Mutating a nanobody against a DUF1987 domain-containing protein

The target, a DUF1987 domain-containing protein from a Bacteroidales bacterium: MEHIVSAGNMKTPWVNLDPEKGLIELGGRSIPENTESVYRPLIEWLEEYIAAPKDTTTVRVDFEYFNSSSAKYLIRFLEYFTNIRDNGKEVIINWYYDDDELLEYGEDFQDVLEMKFNFFPAKEFKKF

The starting nanobody: QVQLVETGGGLVQAGGSLRLSCVASGGIDDIDKMGWFRQAPGKERDFVAGIRIIFGRIYYQDSVKGRFTISRDNAKNTVYLQMNSLKPEDTAVYYCKAQVDSPEEYDKYYEVWGRGTLVTVSS

Structure prediction before any mutation:
């Protein structure tokens, strides 16, 4: 499988999809004009990964901001990890937040997916 | 562009009930949040209740918890405010608000307001 790395920009997330480490990271800003074009390749990559996942898959979700259309795709992306868990492999989901809205999204995703997330606040000086 | 129309206001005696409706039209798929605010005569517009569309997280001002219920009908693109056990201090113009994803590159969202609907609670 291909290791996917993208730096992202002001409108699209950065990503790091490392199949050998079972490491799946995305974050930054997600306000794309065409949300499908951003997330479809990531979902297709993940569909291939879950066919033969590592014993432990570690997910980092580390957004500064995402819009509602991105949230719809993000839930679809995250839902694939329930398949890994349901087939007896470990999934660790680490959700980073720097405001209440991002924390609330993480809590809602956790509840909808019925998965445990670990929550990590941003460094305090950035809150000011 | 998103447009909001409120209905359901009127005159009711204390202890009574009213149901407000807010119908959204236009770019409704871009709506992130909808909610209700109210403005009593001589006062500022205050938050009452809100709902995030994606997962349905609900927010209430403390003074209305247990008396007011916000809900949504996805098929009708409508948000409701069921107001029970109404008090004279609930008298206000009630406004629907939507927070909408912005199409502009550097803006996150914009806000849309309805025209408001008057609720009068008599003693």
């Amino acid at each position: 499988m291909e290791h996917i790395v993208s730096a992202g920009n002001m409108k699209t997330p950065w990503v790091n999809l490392d199949p050998e480490k079972g490491l799946i990271e995305l974050g930054g800003r997600s306000i794309p004009e065409n949300t499908e074009s951003v997330y479809r390749p990531l979902i297709e990559w993940l569909e291939e990964y879950i066919a033969a996942p590592k014993d432990t898959t570690t997910v980092r979700v580390d957004f500064e901001y995402f819009n509602s259309s991105s949230a719809k795709y993000l839930i679809r992306f995250l839902e694939y990890f329930t398949n890994i868990r349901d087939n007896g492999k470990e999934v660790i989901i680490n959700w980073y937040y720097d405001d209440d809205e991002l924390l609330e999204y993480g809590e809602d995703f956790q509840d909808v997916l019925e998965m445990k997330f670990n929550f990590f606040p941003a460094k305090e000086f950035k809150k000011f | 562009q998103v447009q909001l129309v409120e209905t359901g206001g009127g005159l009711v005696q204390a202890g009574g009930s009213l149901r407000l409706s807010c119908v959204a039209s236009g770019g409704i798929d871009d709506i992130d949040k909808m909610g209700w605010f109210r403005q009593a005569p001589g006062k500022e517009r205050d938050f009452v209740a809100g709902i995030r569309i994606i997962f349905g997280r609900i927010y209430y001002q403390d003074s209305v918890k247990g008396r007011f219920t916000i809900s949504r009908d996805n098929a009708k693109n409508t948000v409701y405010l069921q107001m029970n056990s109404l008090k004279p201090e609930d008298t206000a113009v009630y406004y629907c608000k939507a927070q909408v994803d912005s199409p502009e590159e550097y803006d996150k969202y914009y806000e849309v307001w309805g025209r408001g609907t008057l609720v009068t609670v008599s003693s």

The target site includes an acidic helical stretch (Glu101, Glu104, Asp108, Asp111), a hydrophobic patch (Ile75, Tyr105, Phe109, Val112), the segment from Tyr65 to Lys72, and loop residues Met10, Lys11, Arg29 and Ile31. Numbering is sequential along each chain, with no antibody scheme.

All structures and binding outcomes here are computed predictions, and none comes from an experiment. Each mutant is made from and compared with the template, the best design so far. Mutations are always in the binder.

Q: What does R57N do in CDR2?

A: It is predicted to weaken binding. Arg57 lies against target Glu104 and forms salt bridges with Glu107 and Asp108. The shorter, neutral Asn57 only rests on Asp108, so lost charge pairing is a plausible cost in this template.

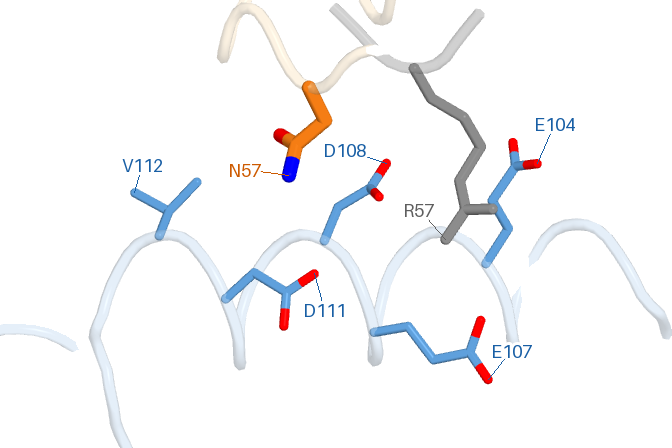
R57N, with the old side chain gray, the new one orange and target residues, including Glu104, Glu107 and Asp108, blue. Here and below, any dashes link polar atoms that lie close in one sampled model; the text counts only contacts that most of the models share.

Q: How does D32L/I54Q fare?

A: Predicted affinity is lower. In CDR1, Leu32 contacts target Glu101 without the charge repulsion of Asp32, but gives up a hydrogen bond to Tyr105. Gln54 only grazes target Ser68 and Lys72, where Ile54 packs. Either loss could matter.

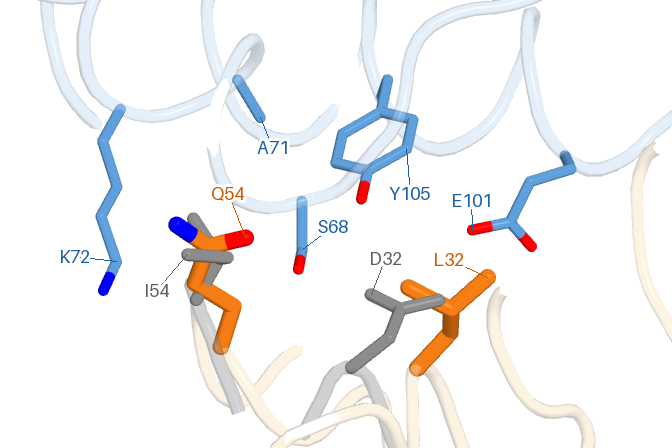
D32L/I54Q with target Ser68, Lys72, Glu101 and Tyr105.

Q: What happens with D29T/F55R?

A: The modelled interaction gets much weaker, and no reliable binding pose emerges. Binder Asp29 is peripheral, whereas Phe55 sits against target Ile75, Asp108, Phe109 and Val112. A charge on this largely hydrophobic surface is the likelier problem, though the mutations are not separated.

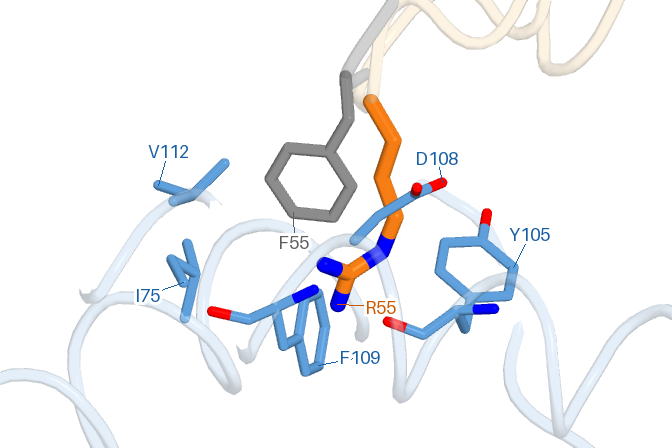
F55R laid onto the template's pose, with target Ile75, Phe109 and Val112.

Q: What is the effect of Y59F?

A: It is predicted to diminish binding. Without its hydroxyl, the ring cannot hydrogen-bond to target Glu104 and only brushes Glu104 and Asp108. That bond seems useful in this template.

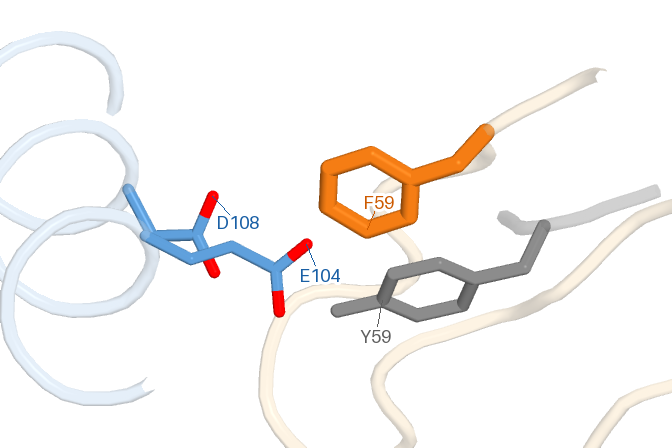
Y59F beside target Glu104 and Asp108.

Q: How does F55N/S102G compare?

A: Predicted affinity is far lower, and the binder cannot be placed with confidence. Small, polar Asn55 probably cannot cover the hydrophobic patch as Phe55 does. Binder Ser102 has no stable target contact here, but glycine might loosen CDR3.

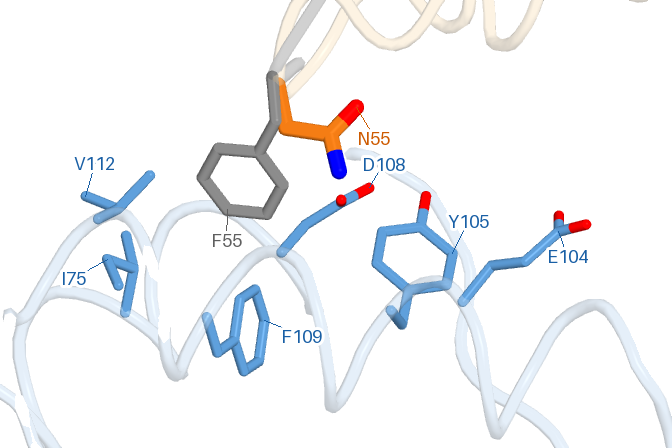
F55N laid onto the template's pose, with target Ile75, Tyr105 and Phe109.

Q: What does D101G do in CDR3?

A: It is predicted to weaken binding greatly, leaving no dependable pose. Binder Asp101 fits against target Asn67 and Ser68, hydrogen-bonding to both the side chain and backbone of Ser68. Glycine has no side chain to do this, which suggests that the aspartate is an anchor.

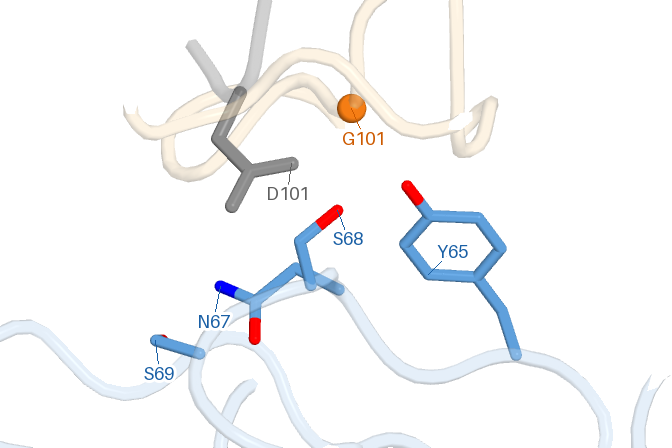
D101G with target Tyr65, Asn67 and Ser68.

Q: What comes of K33R/I54T/F55I/D101Q?

A: The modelled interaction gets far weaker, and the pose is uncertain. The mutations alter the residues behind the salt bridge to target Glu101, the packing on Lys72 and the hydrophobic patch, and the hydrogen bonds to Ser68. No single one can be blamed.

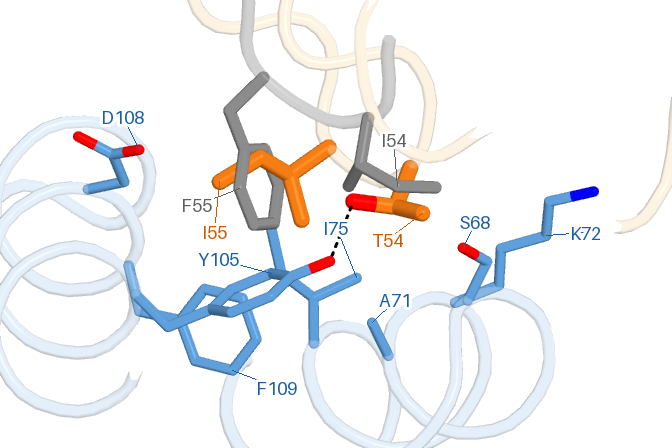
I54T and F55I with target Ser68, Lys72, Ile75 and Phe109.

Q: What about Y109L?

A: Predicted affinity is lower. Both side chains only skim target Tyr65, so their own contacts explain little. Neighbouring binder Lys108 loses its packing on Tyr65, which may indicate an indirect effect on the loop.

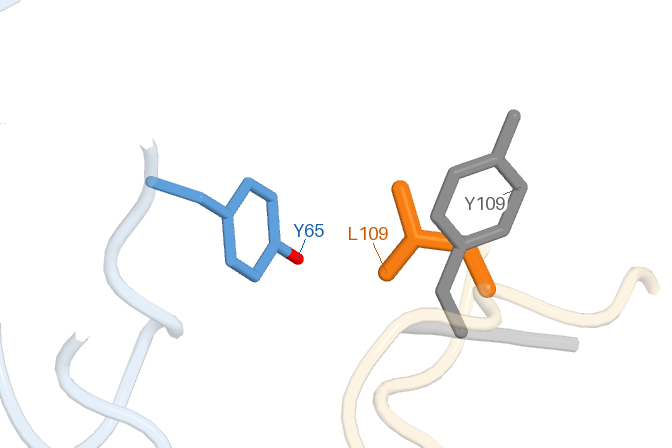
Y109L beside target Tyr65.

Q: How does E105P fare?

A: Predicted affinity is essentially unchanged, and the starting design remains the template. Binder Glu105 leans on target Lys11, while Pro105 meets Met10 and makes a backbone hydrogen bond to Arg29. The exchange appears to be even.

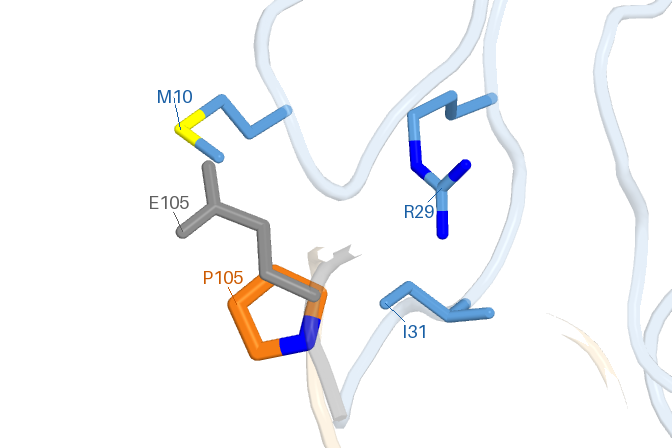
E105P with target Met10, Arg29 and Ile31, the old binder laid onto the new pose.

Q: What follows from R52G/F55Y?

A: The pair is predicted to diminish binding sharply, with no trustworthy pose. Gly52 removes the side chain that pairs with target Glu104 and rests on Tyr105, while Tyr55 brings a hydroxyl to the hydrophobic patch. Either could be responsible.

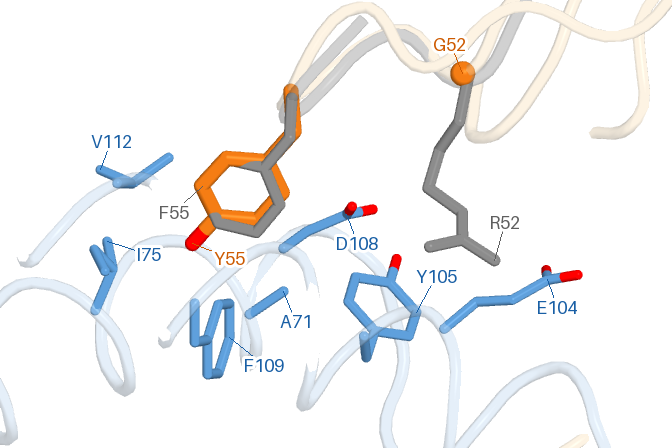
R52G/F55Y laid onto the template's pose, with target Ile75, Glu104 and Tyr105.

Q: What does E105P/Y109R do?

A: The modelled interaction gets stronger, and this mutant becomes the template. Pro105 trades target Lys11 for Met10, Ile31 and a backbone hydrogen bond to Arg29. Where Tyr109 hardly reaches target Tyr65, Arg109 packs against it and hydrogen-bonds to the Phe66 backbone. Since E105P alone is neutral, the long, hydrogen-donating arginine appears to make the difference, at least alongside proline.

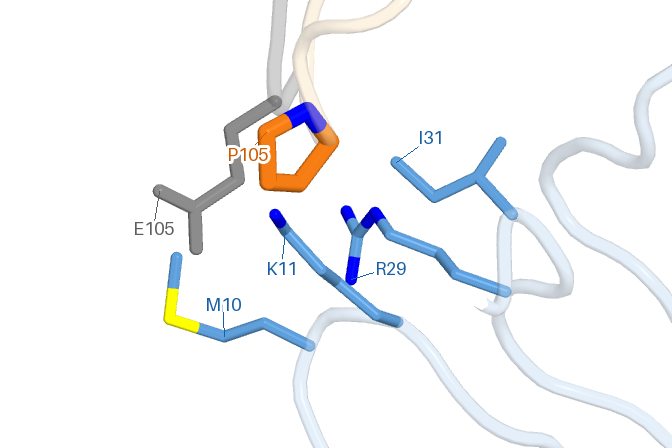
E105P with target Met10, Lys11, Arg29 and Ile31, the old binder laid onto the new pose.

Q: How does R57Q/S102E compare?

A: Predicted affinity is much lower, and no clear pose is found. In this template, Arg57 forms salt bridges with target Asp108 and Asp111, which glutamine cannot. The backbone of binder Ser102 hydrogen-bonds to target Tyr65, and a larger, charged side chain might disturb that fit.

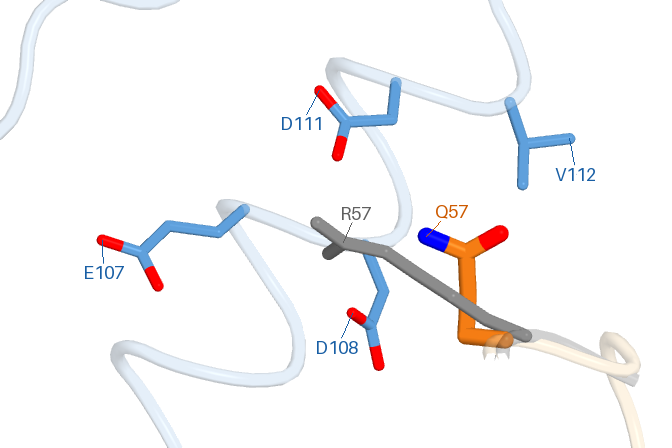
R57Q with target Glu107, Asp108 and Asp111.

Q: What is the effect of I54D/S102M?

A: It is predicted to weaken binding severely, leaving the pose unresolved. Asp54 replaces nonpolar packing on target Ser68 and Lys72 with a charge that may be costly to bury, even near a lysine. Met102 might also crowd the backbone contact with target Tyr65.

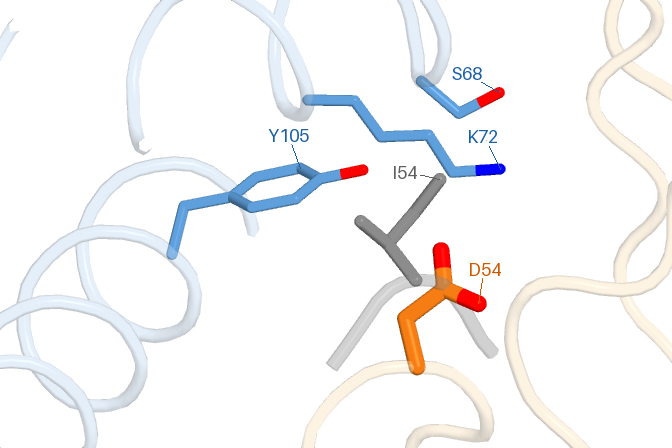
I54D with target Ser68, Lys72 and Tyr105.

Q: What happens with F55L?

A: It is predicted to boost binding and is carried forward. Leu55 keeps the contacts with target Ile75, Tyr105, Asp108 and Phe109 but loses Val112, while binder Ile54 gains target Ala71. A smaller hydrophobic side chain may let CDR2 settle better, though the contacts alone do not establish why.

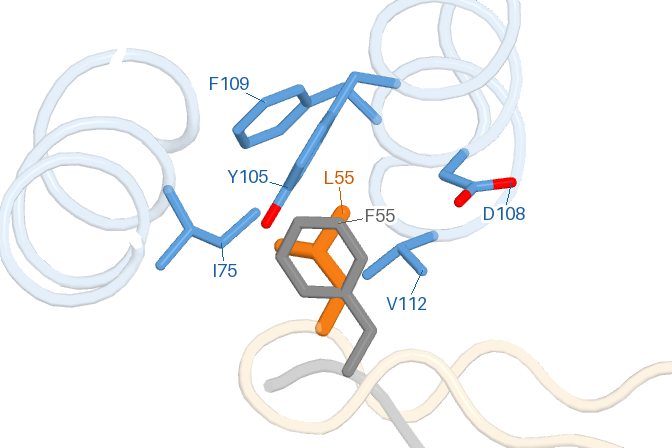
F55L with target Ile75, Tyr105, Phe109 and Val112.

Q: What comes of D30T/R57N/Q99K/P103E?

A: Predicted affinity is higher, and all four mutations join the template. Glu103 hydrogen-bonds to target Asn67, where Pro103 has no lasting contact. Asn57 exchanges the salt bridges to target Asp108 and Asp111 for a hydrogen bond to the Asp108 backbone. Binder positions 30 and 99 have little contact before or after, though both mutations shift charge in a direction that might suit an acidic site. R57N alone is unfavorable in the starting design, so it may depend on context or be offset by its companions.

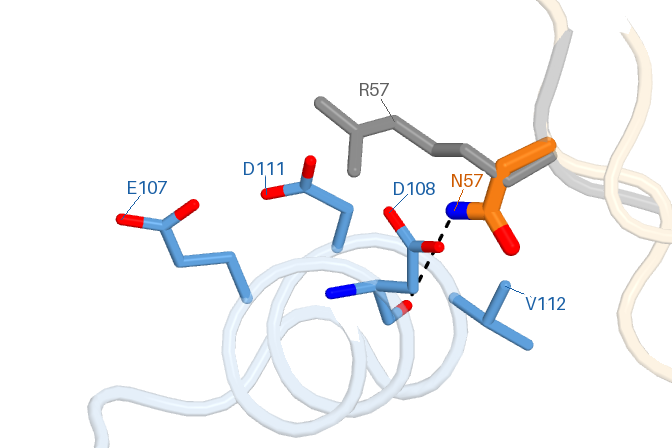
R57N with target Glu107, Asp108 and Asp111.

Q: How does D101G/P105V fare?

A: The modelled interaction gets much weaker. Gly101 loses the hold on target Asn67 and Ser68. Val105 keeps target Met10 and Lys11 and adds Ile31, but lacks the backbone hydrogen bond to Arg29. Given the earlier D101G mutant, losing the aspartate could be explanation enough.

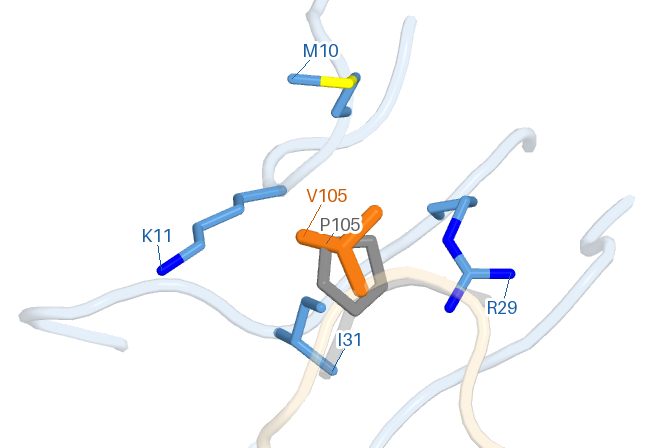
P105V with target Met10, Lys11, Arg29 and Ile31.

Q: What does I54L/N57R/Y106D/R109Y do?

A: It is predicted to diminish binding greatly. Arg57 regains its salt bridges to target Asp108 and Asp111, but Leu54 loses target Ser68, and Asp106 only grazes target Arg29, where Tyr106 packs. Tyr109 gives up the arginine's packing on target Tyr65, hydrogen bond to Phe66 and salt bridge with Glu101. Together, these losses appear to outweigh the restored charge pairing.

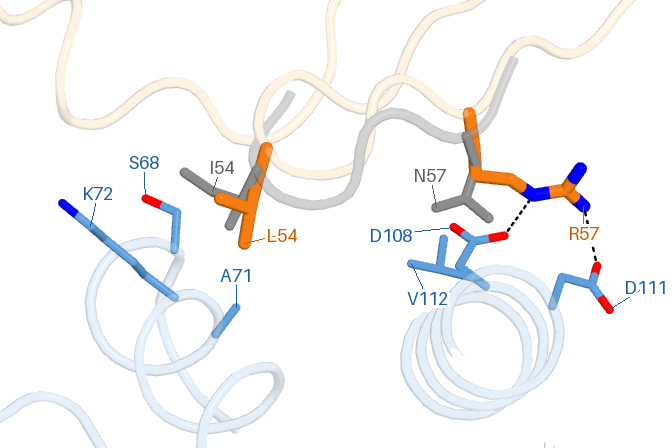
I54L and N57R with target Ser68, Lys72, Asp108 and Asp111.

The best design, D30T/F55L/R57N/Q99K/P103E/E105P/Y109R, has a confidently modelled interface and far higher predicted affinity than the start: QVQLVETGGGLVQAGGSLRLSCVASGGIDTIDKMGWFRQAPGKERDFVAGIRIILGNIYYQDSVKGRFTISRDNAKNTVYLQMNSLKPEDTAVYYCKAKVDSEEPYDKRYEVWGRGTLVTVSS

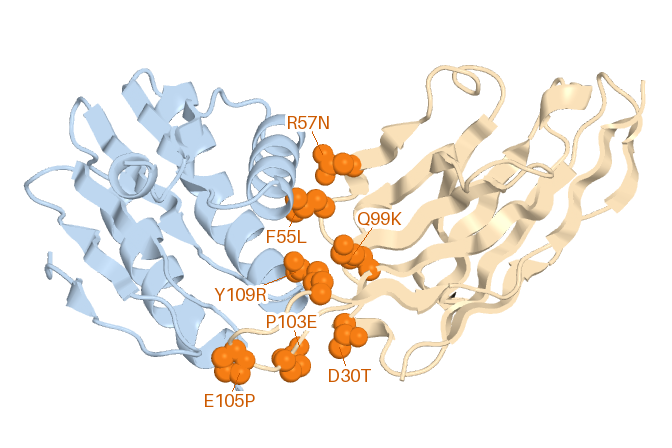
The final complex, with the target pale blue, the binder pale orange and the mutated side chains as orange spheres.

In CDR2, the predictions favor hydrophobic side chains at binder positions 54 and 55: isoleucine against target Ser68, Ala71 and Lys72, and leucine, ahead of phenylalanine, on the patch around Ile75 and Phe109. The target's acidic helix is met by positive charges from binder Lys33 and Arg52 and a hydrogen bond from Tyr59. Position 57 can hold arginine or asparagine, depending on the rest of the design.

In CDR3, they favor polar contacts along target Tyr65 to Ser68, especially binder Asp101 bonding to Ser68 and binder Arg109 reaching the Phe66 backbone. Binder Ser102 and Glu103 extend this network, while Pro105 and Tyr106 cover the target loops around Met10 and Arg29, though none of these shows a benefit in isolation.

The predictions argue most clearly against removing the binder's Asp101 side chain, and also against dropping the Tyr59 hydroxyl or placing leucine at 109. Polar or charged residues at 54 or 55, and replacements of Arg52 or Ser102, also look risky, although they appear only alongside other mutations.